Scientist: The target is the toxin YoeB from Bacteroidota. Its site combines hydrophobic strand residues, a lysine-rich loop and a short helix near the C-terminus.

The target sequence is: MAKQIVWSARAHTDRKHILEYWANRNRSKTYSRKLNRLFNEAVQLVAIHPKIGKKTSKEHTRIKIVRDYFVIYEETESEIHILTIWNSHQDPENLEWEF

The starting minibinder is: SEEAVRRTTLRLARIYEANKHTKSDAEILEIFRRILKPFLKREGVPESRVERITELMFNFTKFYFGDDEDGEAEEDPDEDLERLAKIFNALLAR

Predicted complex (target, then binder):
């Protein structure tokens, strides 16, 4: 059974900024639309297979890698909480969270 | 150089994998400190950044190469090594 996906305000903002970045950089929505589909597919997969993301040091927190992005999520009994989306190769020294 | 980063990244990954079942995180991190401090100095990294970069490299290495008994992901160590090397390059590019 698929768990319910719940997007945090931070993750919604991260997703929006990432898609806007690529649309503006490329002067085209083609890649940003593809990336948005990949995010949607990844979270749907996590809803069905909560342990498909890579383990972190925080209990119940895992990361689904989508292209260069870490989709950080927490599993509860009934829900998957998407906490943030982070670009793992763009400024890793300023990582705001711990594995 | 990119080649030196790749070699060092591979060395760190191999050290982590060889020790993860017999040494604590703190013990392995100390090995990382001994390897990375001289390497980062040769690369021109300011002393003030050495510890942070070392901790990040340990955390990313553990993330990519740590055990996950309950996990369902297919693993690709060559791809994970490439990703880790790209992170190290990004850290050094600052």
């Amino acid at each position: 059974m698929a768990k319910q996906i719940v997007w945090s305000a931070r993750a919604h903002t991260d997703r929006k900024h990432i898609l806007e970045y690529w649309a503006n950089r490329n002067r085209s929505k083609t890649y940003s639309r593809k990336l948005n589909r990949l995010f949607n597919e990844a979270v749907q997969l996590v809803a069905i297979h909560p342990k498909i993301g890579k383990k972190t040091s925080k209990e119940h927190t895992r990361i689904k890698i989508v292209r260069d992005y870490f989709v950080i999520y927490e599993e509860t009994e009934s829900e998957i909480h998407i906490l943030t989306i982070w670009n793992s190769h763009q400024d890793p020294e300023n990582l705001e969270w711990e594995f | 150089s990119e080649e030196a980063v790749r070699r060092t990244t591979l060395r760190l990954a191999r050290i982590y994998e060889a020790n993860k079942h017999t040494k604590s995180d703190a013990e392995i991190l100390e090995i990382f400190r001994r390897i990375l401090k001289p390497f980062l100095k040769r690369e021109g990294v300011p002393e003030s950044r050495v510890e942070r970069i070392t901790e990040l490299m340990f955390n990313f290495t553990k993330f990519y190469f740590g055990d996950d008994e309950d996990g369902e992901a297919e693993e690709d160590p060559d791809e994970d090594l490439e990703r880790l090397a790209k992170i190290f390059n990004a850290l050094l590019a600052r």

Colleague: All structures and changes in binding here are computed predictions, unconfirmed by measurement. Each trial makes replacements in the current lead, the best binder so far, and is compared with it. Only a higher-ranking variant is carried forward.

Scientist: What do R49→H and F63→A, both in helix 3, do?

Colleague: The variant ranks far lower, with no reliable pose. Binder R49 originally pairs with target E93, while F63 lies against target K54, I63, F70 and F99. Losing either the charge or the ring could be responsible.

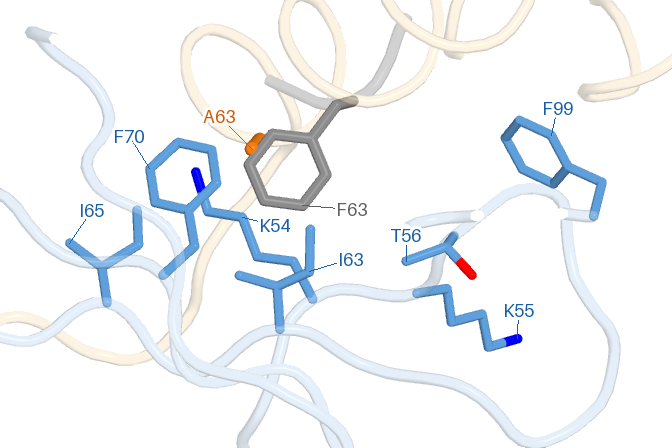
F63→A near target K54, I63, F70 and F99, with the old side chain gray, the new orange and target residues blue. These views use one predicted model apiece and draw its polar contacts as dashes; the description keeps to bonds found in a majority of the models.

Scientist: And F63→I with A90→V in helix 4?

Colleague: Binding is far less likely, by the model, and the placement is uncertain. Isoleucine stays hydrophobic but lacks a flat ring, while valine adds bulk where alanine meets target P92.

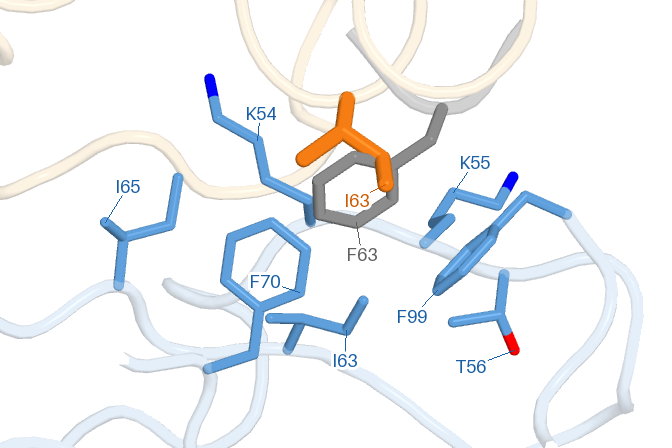
F63→I near target I63, F70 and F99.

Scientist: What about F63→W, with I87→L and L91→Y in helix 4?

Colleague: That ranks lower. Tryptophan gains target I65 and a hydrogen bond to K55's backbone but loses F99, and binder F60 leaves target F70. Both other replacements retain target P92. The larger ring may disturb the fit.

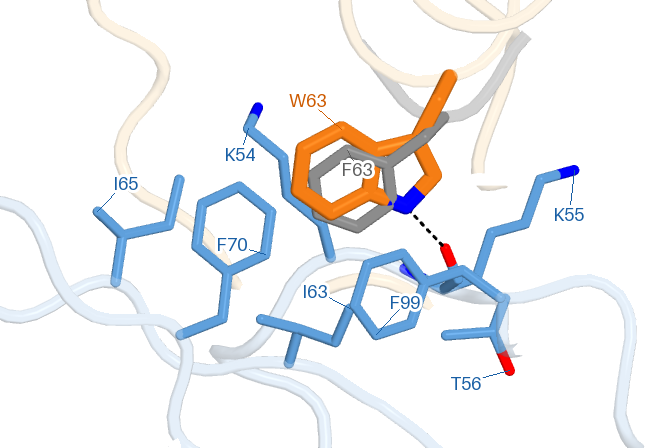
F63→W near target K55, I65 and F99.

Scientist: How do R52→Y in helix 3, F63→S and the terminal R94→M fare?

Colleague: They rank far lower, without a dependable pose. The ring goes, along with arginines that hydrogen-bond to the target backbone and pair with target D91, so the cause is unresolved.

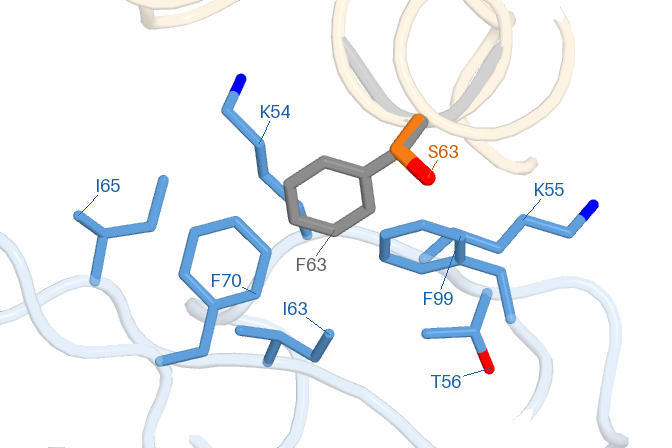
F63→S laid onto the earlier pose, near target I63 and F70.

Scientist: What follows from L56→F and Y64→L in helix 3, with D76→Y in the following loop?

Colleague: This ranks higher and becomes the current lead. Binder position 56 trades target E93 for P92 and F99, plausibly better partners for a nonpolar side chain. Position 64 swaps packing against target K54 for a backbone hydrogen bond, and binder Y76 makes no lasting contact. All three carry forward, their contributions unseparated.

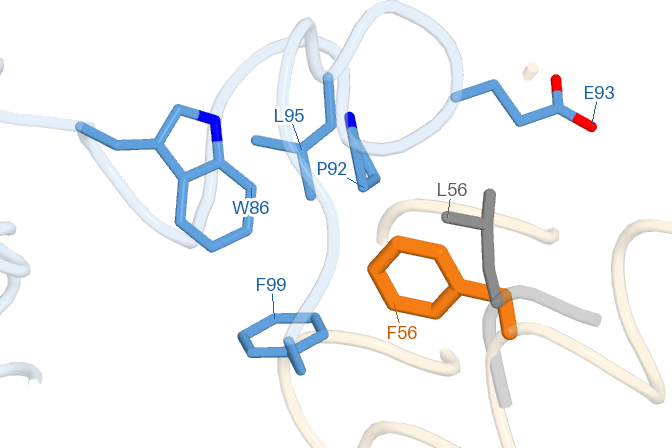
L56→F near target P92, E93 and F99.

Scientist: What about D78→E and I87→R in helix 4?

Colleague: The pair ranks far lower. Binder I87 rests against target W86, S88 and P92; arginine keeps P92 and hydrogen-bonds to S88's backbone but loses W86. Binder R94's salt bridge to target D91 also breaks. Position 78 has no steady contact either way.

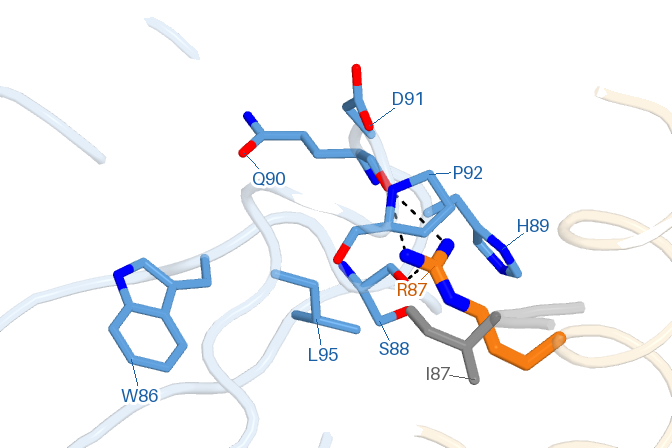
I87→R near target W86, S88 and P92.

Scientist: And E17→K, T54→I and A93→I, in helices 1, 3 and 4?

Colleague: The ranking is essentially unchanged, so the current lead stays. None of these positions consistently touches the target, before or after.

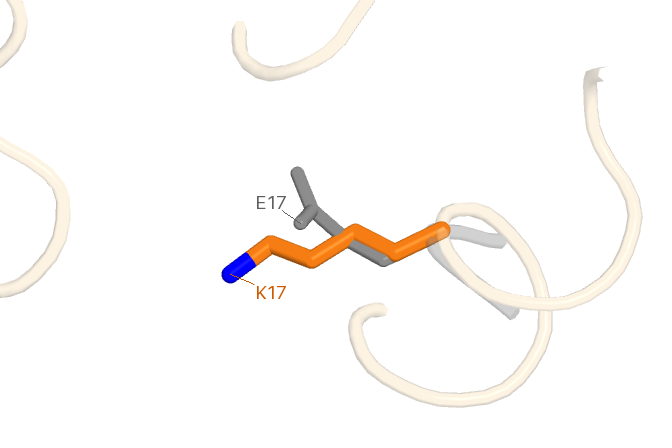
E17→K, with no target residue close enough to draw.

Scientist: How about I53→A in helix 3, A73→E in the loop and K86→I in helix 4?

Colleague: By the model, this is far less likely to bind. The old residues graze target E93, graze K51 and I52, and lean on H89, respectively. With no trustworthy new pose, contacts cannot explain the drop.

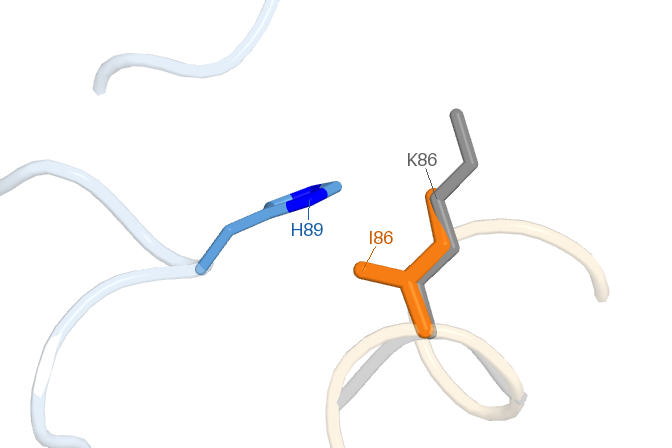
K86→I laid onto the earlier pose, near target H89.

Scientist: What does D80→L in helix 4 do alongside I87→R?

Colleague: The design ranks far lower and has no clear placement. Leucine cannot reproduce binder D80's salt bridge to target K54, which may compound the loss of isoleucine's packing.

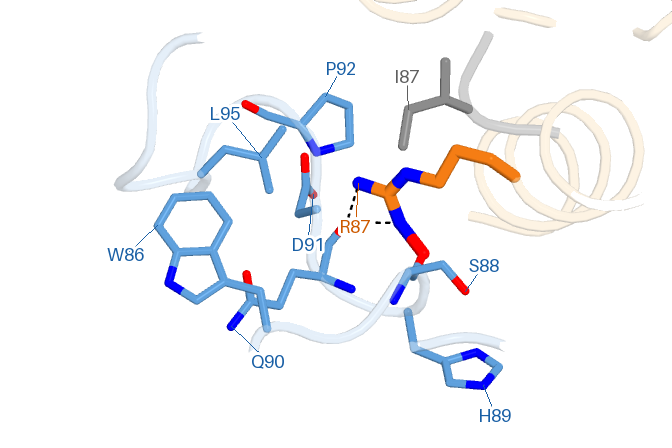
I87→R near target W86, S88 and P92.

Scientist: And E2→D in helix 1 with I87→R?

Colleague: It ranks lower. Arginine hydrogen-bonds to the backbone of target S88 and Q90 and meets H89, but gives up W86 and P92. Position 2 has no steady contact, so that exchange is the likelier cause.

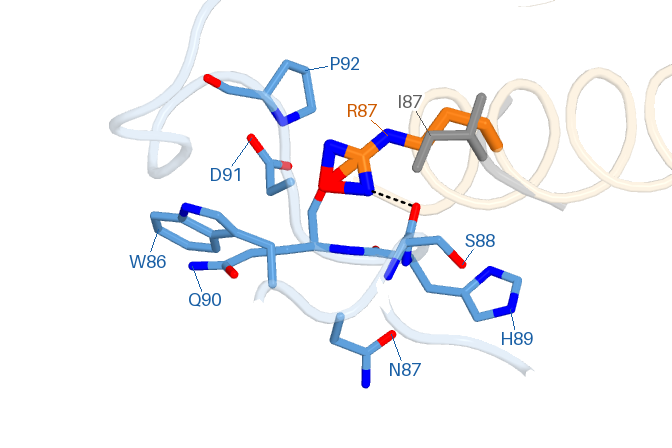
I87→R near target S88, H89 and Q90.

Scientist: What happens with F63→S, L64→Y and K86→L?

Colleague: The model makes binding far less likely, and no convincing pose emerges. Tyrosine restores the starting residue, while leucine replaces the lysine against target H89. I suspect the small, polar serine, which cannot cover the target's hydrophobic patch, but it is not isolated.

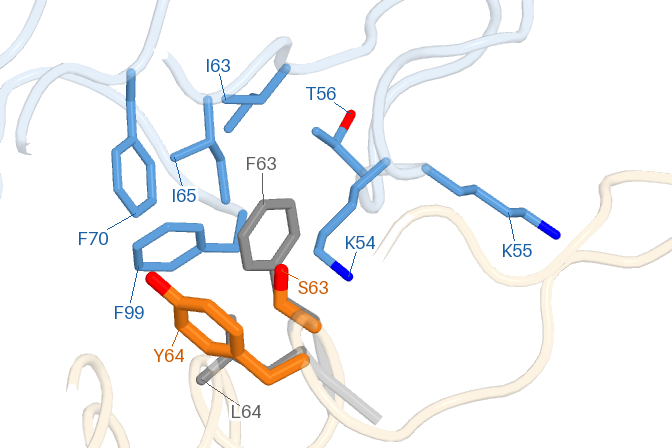
F63→S and L64→Y laid onto the earlier pose, near target K54 and F70.

Scientist: What about K23→L, in a loop, with L91→R?

Colleague: They rank far lower. Binder L91 touches target P92 and E93; arginine keeps only P92 and forms no salt bridge. Position 23 makes no stable contact, suggesting that charge is a poor substitute for leucine at 91.

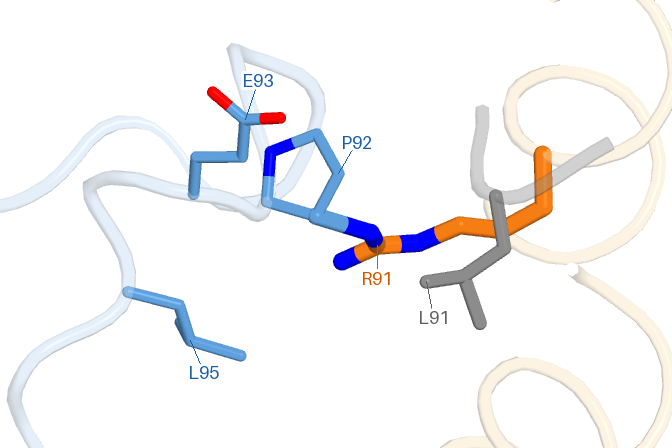
L91→R near target P92 and E93.

Scientist: And K86→I together with I87→R?

Colleague: This ranks far higher, and both enter the current lead. The pose shifts: binder position 86 releases target H89, while R87 forms a salt bridge with target D68 and hydrogen bonds to S88 and H89. Binder E69 also pairs with target K55. Both replacements appear earlier in lower-ranking variants, so they may cooperate, with removal of the neighboring lysine letting arginine settle into this polar spot.

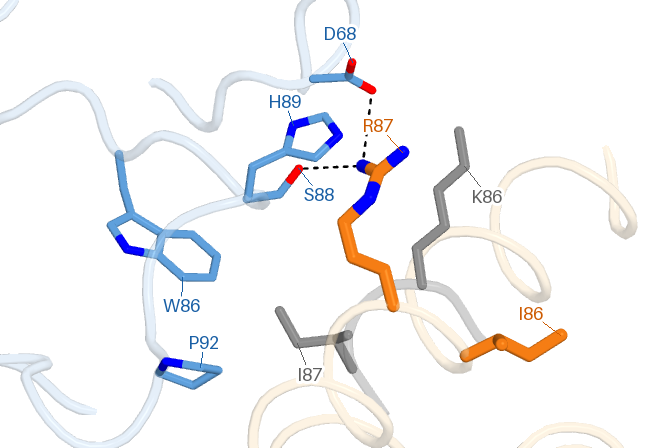
I87→R and K86→I near target D68, S88 and H89.

Scientist: How do R49→M, F56→L and R87→K fare?

Colleague: They rank far lower. Lysine retains target D68 and H89 but loses S88, perhaps because it lacks arginine's broad hydrogen-bonding head. Binder M49 and L56 only brush target E93, giving up a salt bridge and ring packing, respectively.

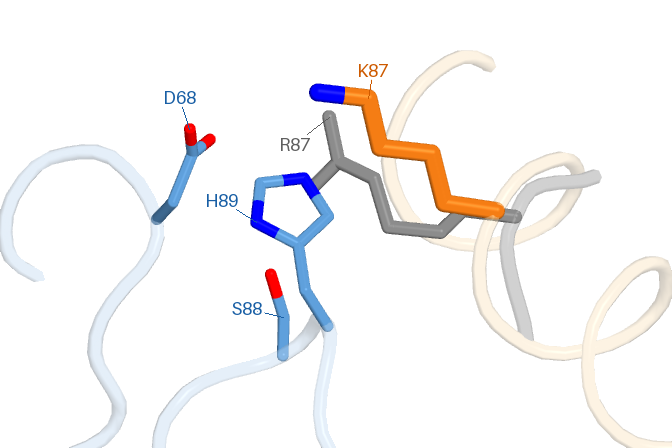
R87→K near target D68, S88 and H89.

Scientist: What about F63→W, L64→Q and the loop replacement D70→Y?

Colleague: Binding becomes far less likely, by the model, with no settled pose. Tyrosine lacks the charge for binder D70's salt bridges to target K55 and R62. The other two may disturb the backbone hydrogen bonds to target K54.

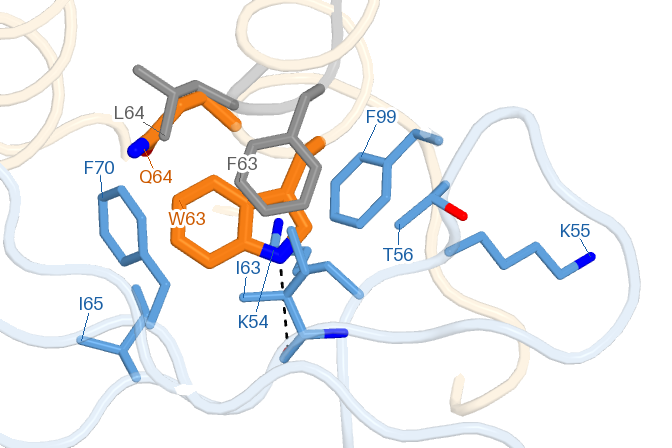
F63→W and L64→Q near target K54, K55 and F70.

Scientist: And F56→Y, with E72→D in the loop and L92→F in helix 4?

Colleague: This trial ranks far lower. Binder positions 56 and 92 both lose their hold on target P92 and E93, while D72 keeps target K51. The larger side chains may fit poorly around that target helix.

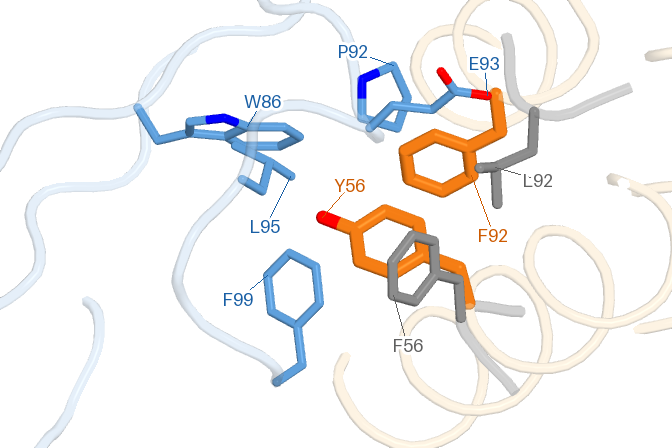
F56→Y and L92→F near target P92, E93 and L95.

Scientist: What do F56→M and R87→I do?

Colleague: The variant is far less likely to bind, by the model. Methionine keeps target P92 and E93, but isoleucine cannot make arginine's polar bonds, probably the larger loss. The pose shifts, and the backbone hydrogen bonds to target K54 disappear.

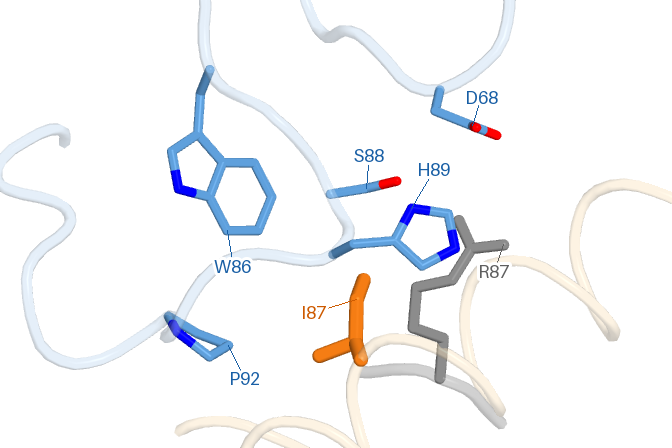
R87→I near target D68, S88 and H89.

Scientist: How about R87→T, L91→W and L92→A?

Colleague: Together they rank far lower. Threonine only skims target S88, apparently too short to reach target D68. Tryptophan trades target H89 for W86 and S88, and alanine loses target P92 and E93.

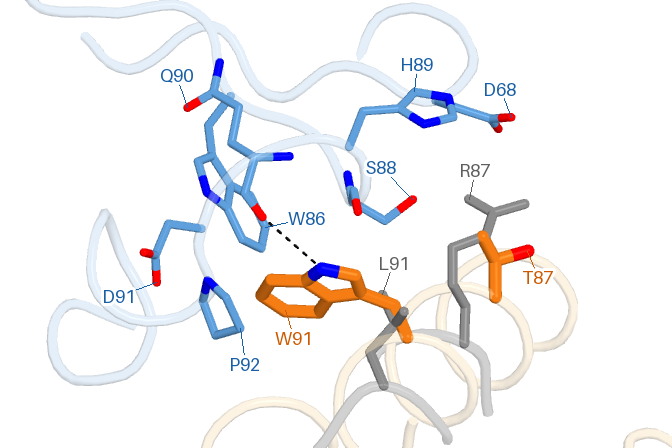
L91→W and R87→T near target D68, W86 and P92.

Scientist: And A4→V in helix 1, with F56→M and R87→I?

Colleague: That also ranks far lower. Position 4 has no steady contact and methionine retains the packing, but arginine's network vanishes and the pose moves, as it does without A4→V.

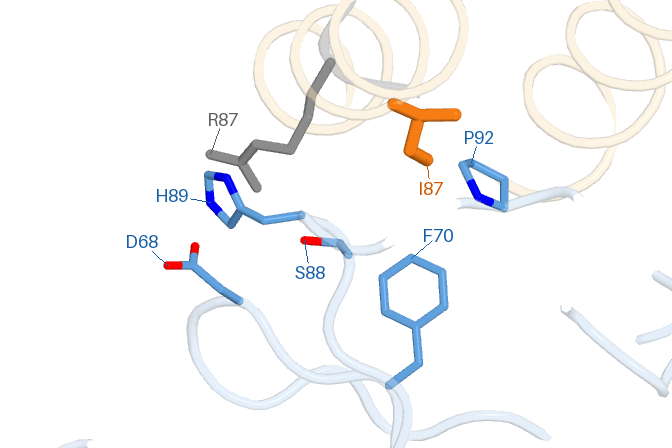
R87→I near target D68, F70 and S88.

Scientist: Which design is best overall?

Colleague: The current lead, carrying L56→F, Y64→L, D76→Y, K86→I and I87→R. It ranks far higher than the start, with a confidently predicted interface.

Its sequence is: SEEAVRRTTLRLARIYEANKHTKSDAEILEIFRRILKPFLKREGVPESRVERITEFMFNFTKFLFGDDEDGEAEEYPDEDLERLAIRFNALLAR

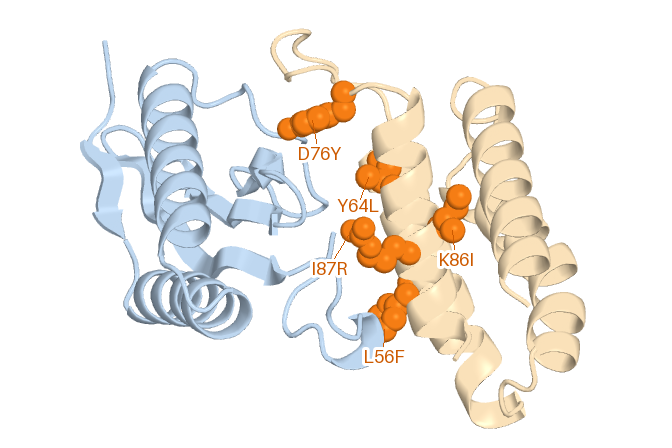
The final complex, with the target pale blue, the binder pale orange and side chains differing from the start as orange spheres.

Scientist: What does this target want from a binder?

Colleague: The predictions favor a hydrophobic center: binder F60 and F63 against target F70 and F99, supported by binder L84 and F88, with binder F56, L91 and L92 around target P92.

Around it they favor complementary charges. Binder R49 pairs with target E93, and the binder's acidic loop residues D68, E69, D70 and E74 meet target K55, R62 and K64. Binder R87 engages target D68, S88 and H89, but is favored only alongside binder I86.

Although the replacements come in groups, the predictions argue against replacing binder F63, removing salt-bridging charges, putting arginine at 91, resizing L92, or shortening R87 once its network forms.